Side-chain changes in a minibinder against MntR

A loop histidine, flanked by leucine and methionine side chains, is the most distinctive residue of this site on MntR, a transcriptional regulator from Desulfurobacteriaceae. The binder is a helical chain of 64 residues. All structures and binding outcomes here come from computation, not experiment.

Target sequence: MTNEKLAPRLEDYLETIYLLEKKNGVARVKEIANERSVKMPTVTDVLRRLSERGYILYEPYGYVRTTEKGREYAENLYKKHEVLKDFMKTVLQLPPEIAEKEGCLMEHHLSKETVRKIQKLVDFFREKGLSEEFKEFLWKG

Starting binder: MSSSYDGLSDEDKALIELIADILKELARAIRRVIIAEKQSGLSDEEQEELMAILDEIDKAEDKQ

In silico complex, binder last:
């Protein structure tokens, strides 16, 4: 149904809202601002735009929830996030904090089909034990 | 035996093709990260339009 593609900045906020909602039952404007390291007026502007496009419900007292459309979008984005983080860690042997940062930057720009291929490569590395062998190669070289 | 690639098993060739496909798409994603950073003054709508244009260019390249 939704073939709309949000700007990366909006995707970051929507994913943040989704994860806070999963963690706490609801997201709050102050929590979103803290998580994104921005001031609350910036968050309020983003929330208005996401609400107008049907991705979130902006409720009284600064509470925010995803709509079904918003949750589906964020779930797909989160799946990409997790696969890319796993790829950065398992195949590229990057430290978790770098894998998280670089994965977050790239997740906005990869198709679901590409991410599926990346997942296949990650699975292959694990199945064949290549992660440990590749780590030893990097250490020796 | 032939060159290093032509001498590989079908399974090894498939793996190399998978990795090559992934690397191509990662390079495209990195380009978009760089463009988004350089164009941070664009509105969210303008960024969406730019990314849609880049997507169409990539689709055209894949059909060659």
């Amino acid at each position: 149904m939704t073939n709309e593609k949000l700007a990366p900045r909006l995707e970051d906020y929507l994913e943040t809202i989704y994860l806070l909602e999963k963690k706490n039952g609801v997201a709050r404007v102050k929590e979103i601002a803290n998580e994104r390291s921005v001031k609350m007026p910036t968050v309020t502007d983003v929330l208005r735009r996401l609400s107008e496009r049907g991705y979130i419900l902006y409720e009284p007292y600064g509470y925010v929830r995803t709509t079904e459309k918003g949750r589906e979008y964020a779930e797909n984005l989160y799946k990409k996030h997790e696969v890319l983080k796993d790829f950065m860690k398992t195949v590229l042997q990057l430290p978790p904090e770098i894998a998280e940062k670089e994965g977050c930057l790239m997740e906005h720009h990869l198709s679901k089909e590409t991410v599926r291929k990346i997942q296949k490569l990650v699975d292959f590395f694990r199945e064949k034990g290549l992660s440990e062998e590749f780590k030893e190669f990097l250490w020796k070289g | 035996m032939s060159s290093s690639y032509d001498g590989l098993s079908d399974e090894d060739k498939a793996l190399i093709e998978l990795i090559a496909d992934i690397l191509k798409e990662l390079a495209r994603a990195i380009r978009r990260v760089i463009i988004a950073e350089k164009q941070s003054g664009l509105s969210d709508e303008e960024q969406e339009e730019l990314m849609a244009i880049l997507d169409e260019i990539d689709k055209a390249e894949d059909k060659q």

The binder's first helix runs past target His109 and along a largely nonpolar surface that includes Phe87, Met106, Leu110, Ile118 and Leu121. Its second helix presents acidic side chains to target Arg9, Arg49 and Arg53. Each mutant is made from, and compared with, the current lead, initially the starting binder.

I22D replaces a first-helix isoleucine that rests against target Lys117, Ile118 and Leu121. Given this mutation, the model would expect greatly diminished binding. No reliable complex emerges, probably because a carboxylate is costly to bury among nonpolar groups, even beside a lysine.

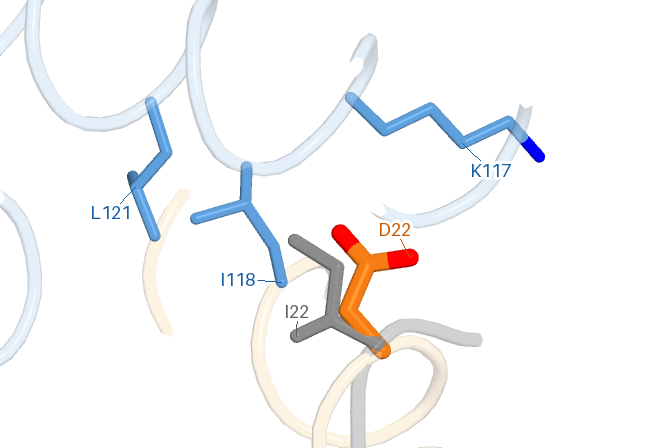
I22D near target Lys117, Ile118 and Leu121, with the old side chain gray, the new one orange and target residues blue. Only one of the repeated predictions is pictured each time, with dashes for its possible hydrogen bonds; the text counts only contacts that most of the models share.

V33I+Q39L changes two first-helix residues: Val33 touches target Leu105, while Gln39 has no lasting partner. This mutant is a stronger predicted binder and becomes the current lead. Ile33 keeps Leu105 and also reaches target Met106 and His109, whereas Leu39 stays off the interface. Fuller packing by the extra carbon is plausible, but neither mutation is tested alone.

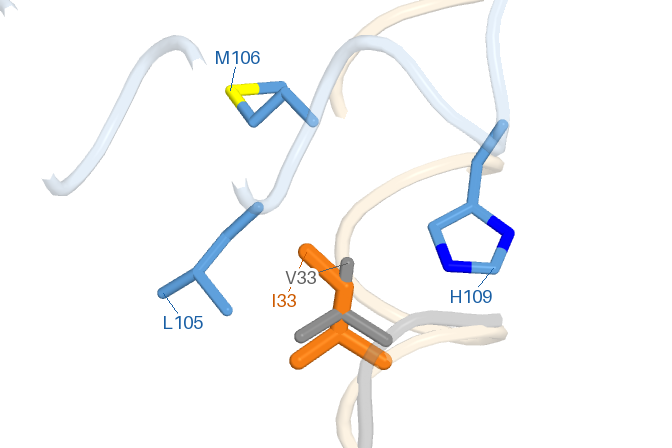
V33I with target Leu105, Met106 and His109.

S2D alters a serine in the binder's N-terminal loop that has no regular contact with the target. What it does to predicted binding is leave it about as is. Asp2 only grazes target Phe137, apparently too peripheral a contact to matter, and the mutation is not kept.

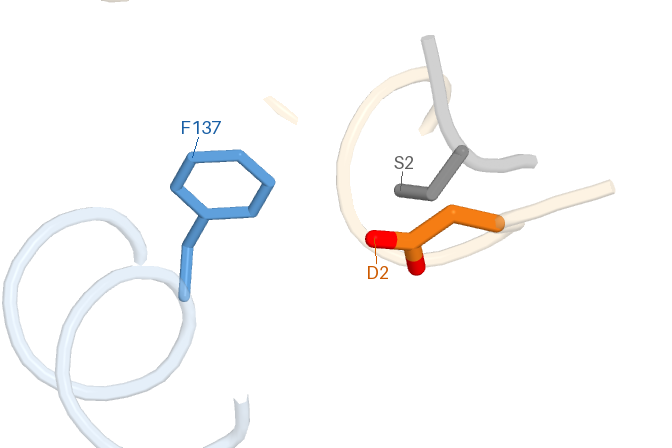
S2D with target Phe137.

I16A shortens a first-helix side chain lying against target Phe134 and Phe137. Here the model would expect improved binding, and the mutant becomes the current lead. Ala16 has no steady partner, so the contacts do not explain the gain. Alanine's preference for helices may help.

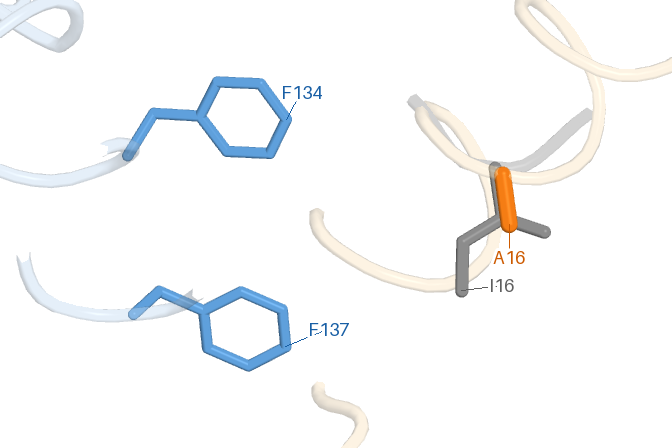
I16A with target Phe134 and Phe137.

E25Q+Q47M changes Glu25, which leans on target Thr114, and second-helix Gln47, which brushes target Pro8. Set against the current lead, the mutant is predicted to bind more strongly, and both mutations are carried forward. Gln25 still meets Thr114, and Met47 now lies on target Ala7. Either shedding a charge or adding nonpolar contact could be responsible.

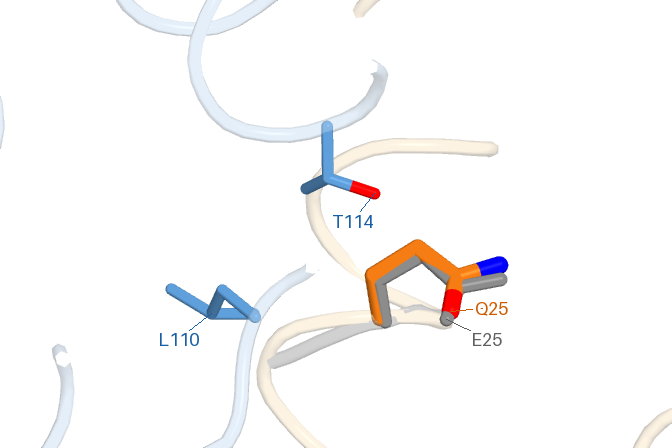
E25Q with target Leu110 and Thr114.

I22R+R32K replaces the isoleucine beside target Lys117, Ile118 and Leu121, along with an arginine resting on target His109. The pair sharply weakens predicted binding, and the binder cannot be placed with confidence. As with aspartate, a charge at position 22 probably suits this patch poorly, although Lys32 may contribute.

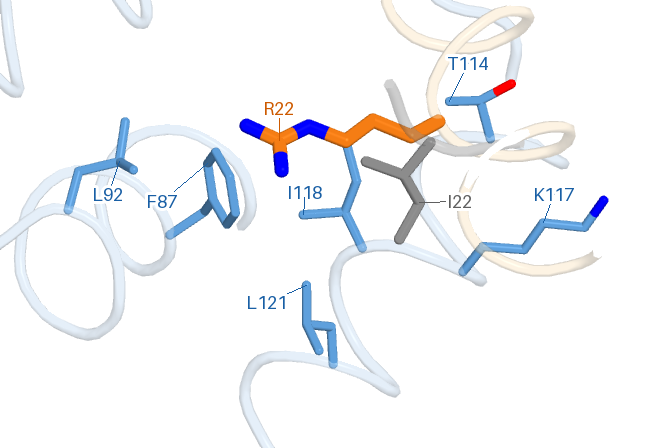
I22R, overlaid on the earlier design's pose, with target Phe87, Lys117, Ile118 and Leu121.

M51L exchanges a second-helix methionine that touches target His109. The model would expect essentially unaltered binding, so methionine stays. Leu51 retains His109 and adds target Pro8, but binder Met47 loses target Ala7, which suggests an even trade.

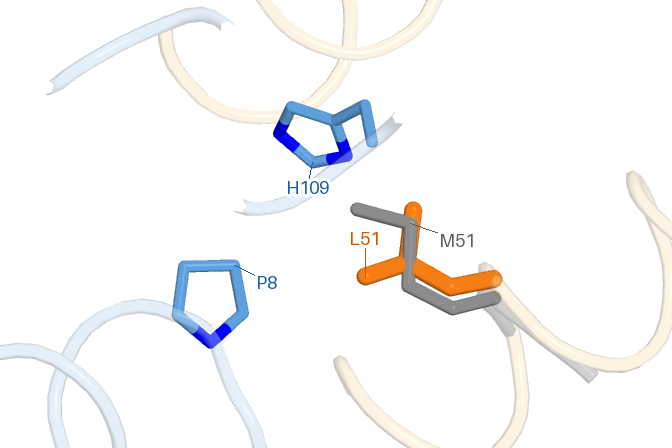
M51L with target Pro8 and His109.

A29Y puts an aromatic ring where a first-helix alanine nestles among target Met106, His109 and Leu110. This mutant is a far weaker predicted binder than the current lead. It yields no dependable pose, most likely because the helix sits too close to the target here to admit a ring.

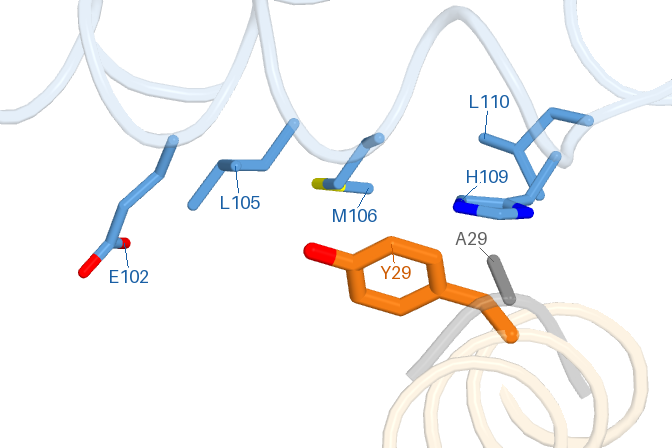
A29Y with target Leu105, Met106, His109 and Leu110.

Q25F replaces the glutamine against target Thr114. Its effect on predicted binding is to weaken it. Phe25 still touches Thr114, and binder Leu8 gains contact with target Glu133, Phe134 and Phe137. The contacts leave the loss unexplained, though a ring may suit the polar threonine less well than an amide does.

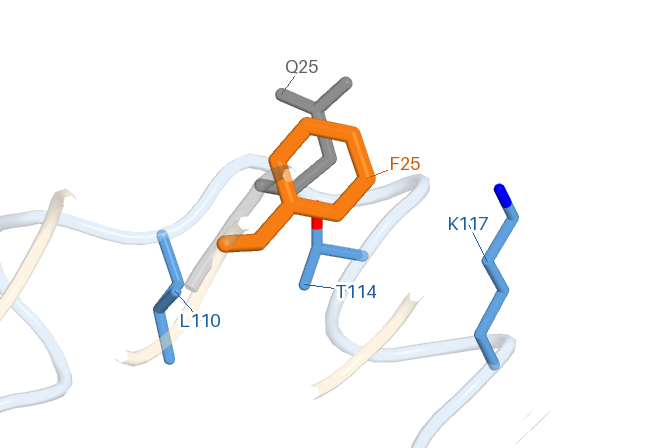
Q25F with target Leu110, Thr114 and Lys117.

R32W+E45F changes the arginine on target His109 and a second-helix glutamate that skims target Arg49. Given these mutations, the model would expect much diminished binding. Trp32 stays on His109 and Phe45 finds no partner. Binder Ile33 and Met51 both lose His109, with Met51 shifting to target Lys5 and Pro8. The bulky indole may disturb packing around the histidine, but its effect is not isolated.

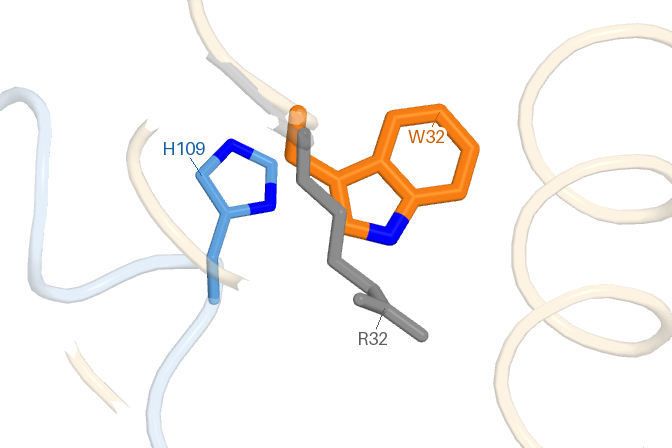
R32W with target His109.

A29G removes the methyl group that sits among target Met106, His109 and Leu110. Relative to the current lead, the mutant is a weaker predicted binder. Gly29 scarcely reaches those residues, and new contacts from binder Tyr5 and Leu8 near target Phe137 do not compensate. Glycine probably leaves a gap and loosens the helix.

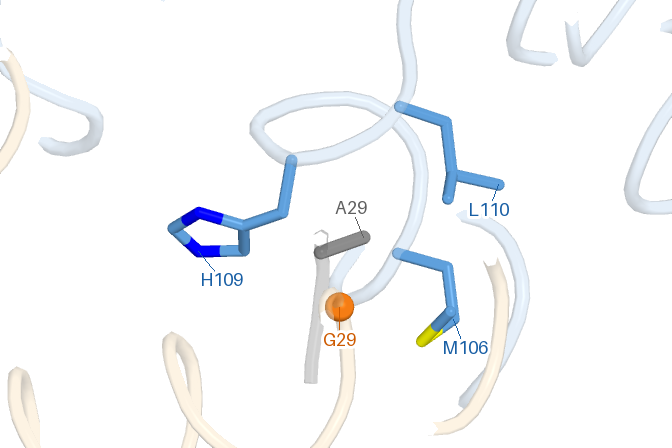
A29G with target Met106, His109 and Leu110.

L18H+E45D replaces a first-helix leucine lying along target Lys117 and the glutamate at the edge of target Arg49. Together they lower predicted binding severely. His18 still lies against Lys117 and hydrogen-bonds to its backbone, while Asp45 just reaches target Arg53. Both new residues favor helices less than the old ones, which may outweigh the added bond.

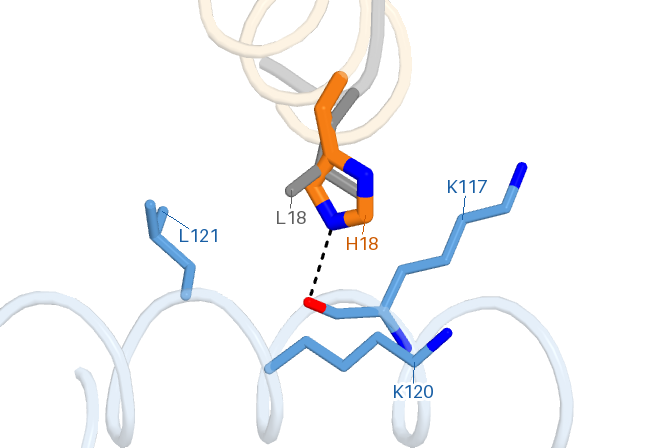
L18H with target Lys117, Lys120 and Leu121.

L26W enlarges a first-helix leucine seated on target Phe87, Met106 and Leu110. The model would expect diminished binding. Trp26 keeps those partners and adds target Leu84, Met88 and Ile118, while the binder's N-terminal segment gains contacts near target Phe137. More contact need not mean a better fit, and the indole may crowd the pocket.

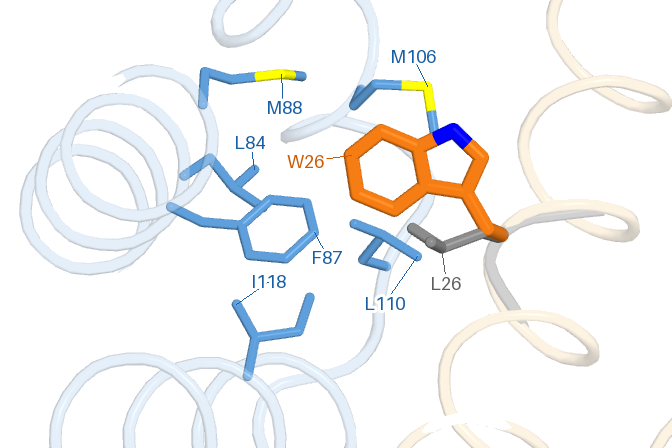
L26W with target Leu84, Phe87, Met88, Met106, Leu110 and Ile118.

L26R+E48D changes the same leucine and second-helix Glu48, which touches target Leu6 and Ala7, hydrogen-bonds to the Ala7 backbone and forms a salt bridge with target Arg53. The mutant is predicted to bind far more weakly than the current lead, and no trustworthy arrangement is found. A charge in the nonpolar pocket and a shortened acid could each be damaging.

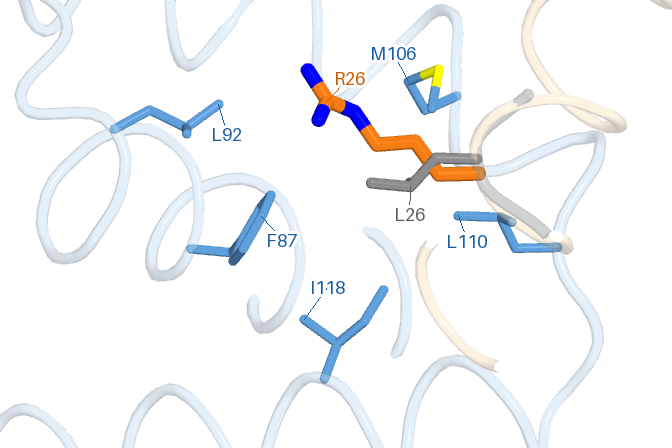
L26R, overlaid on the earlier design's pose, with target Phe87, Met106, Leu110 and Ile118.

A29L+E45M replaces the alanine among target Met106, His109 and Leu110 and the glutamate bordering target Arg49. What this does to predicted binding is weaken it greatly. The binder's placement becomes uncertain. Crowding by Leu29 would agree with the tyrosine result, though Met45 is not ruled out.

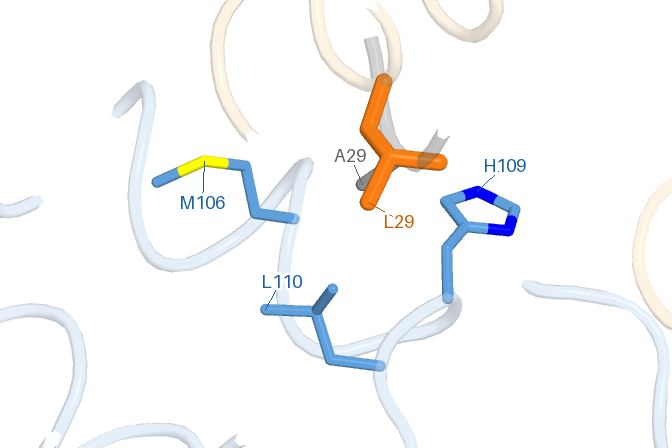
A29L with target Met106, His109 and Leu110.

R32I+E48L makes nonpolar both the arginine on target His109 and the glutamate linking target Ala7 and Arg53. The model would expect greatly diminished binding, and it offers no credible pose. Leucine can form neither the glutamate's hydrogen bond nor its salt bridge, a likely cost that cannot be separated from the loss of Arg32.

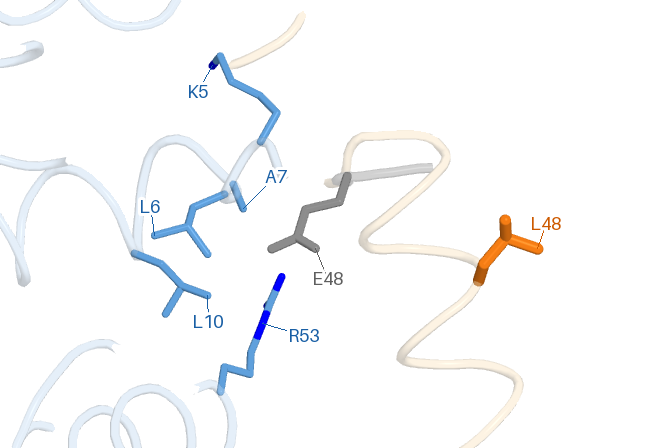
E48L, overlaid on the earlier design's pose, with target Leu6, Ala7 and Arg53.

I22M+R32H replaces the isoleucine against target Lys117, Ile118 and Leu121 and the arginine against target His109. This mutant is a much weaker predicted binder, without a well-defined complex. Since methionine is nonpolar, buried charge cannot be the reason. Isoleucine's branched shape may matter, or Arg32, or both.

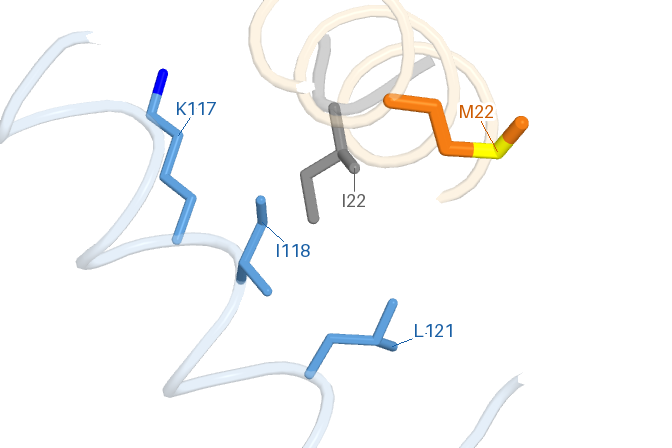
I22M, overlaid on the earlier design's pose, with target Lys117, Ile118 and Leu121.

E45K reverses the charge of the glutamate that skims target Arg49. It leaves predicted binding roughly as is and is not adopted. Lys45 has no steady partner. This tolerance suggests, without proving, that the accompanying mutations drive the losses in the earlier pairs involving position 45.

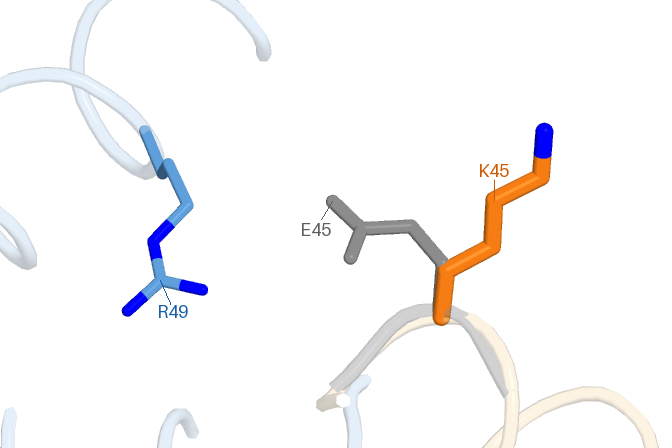
E45K with target Arg49.

D21N+E48D neutralizes a first-helix aspartate that forms a salt bridge with target Lys117 and shortens the glutamate linking target Ala7 and Arg53. Given these mutations, the model would expect much diminished binding. Asn21 hydrogen-bonds to Lys117, while Asp48 only brushes target Lys5, Leu6 and Ala7. Binder Asp44, Met47 and Met51 also lose contacts, although new ones arise near the binder's N-terminus. Aspartate seems too short to hold the second helix in place, but the lost salt bridge at position 21 may share the blame.

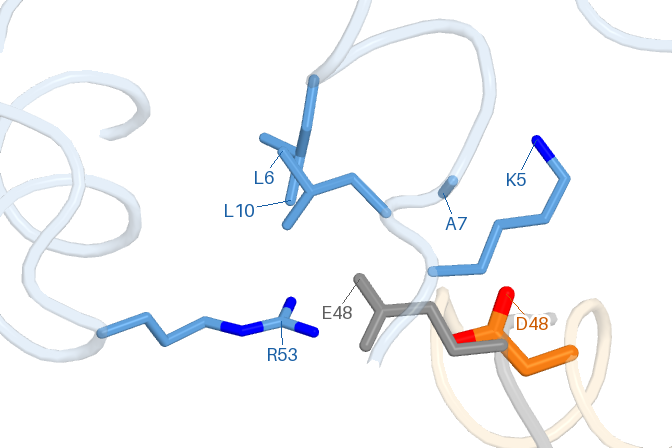
E48D with target Lys5, Leu6, Ala7 and Arg53.

The best design overall carries I16A+E25Q+V33I+Q39L+Q47M. It is predicted to bind far better than the starting binder, with a confidently modelled interface.

Final binder: MSSSYDGLSDEDKALAELIADILKQLARAIRRIIIAEKLSGLSDEEMEELMAILDEIDKAEDKQ

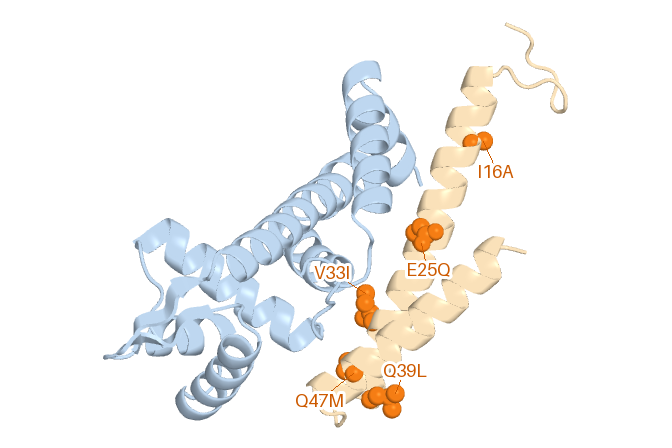
The final complex, with the target pale blue, the binder pale orange and side chains that differ from the start as orange spheres.

For this target, the predictions favor a closely fitted nonpolar face on the binder's first helix: Ile22 against target Ile118 and Leu121, Leu26 against Phe87, Met106 and Leu110, and Ala29 beside His109, where both glycine and larger residues fare worse. Binder Leu15, Leu18, Ile30 and Ile33 extend that face, and position 16 does better as alanine than as isoleucine.

Around it, the favored design keeps Gln25 by target Thr114, Arg32 on His109, Asp21 paired with Lys117, Asp44 with Arg9 and Arg49, and Glu48 with Arg53 and the Ala7 backbone. Support for the charged residues is less direct, since Asp44 is never varied and the others change only in pairs. Binder positions 2, 45 and 51 accept the single mutations tried. The predictions argue against charge at positions 22 and 26, rings at 25, 26 and 29, and a shorter or nonpolar side chain at 48.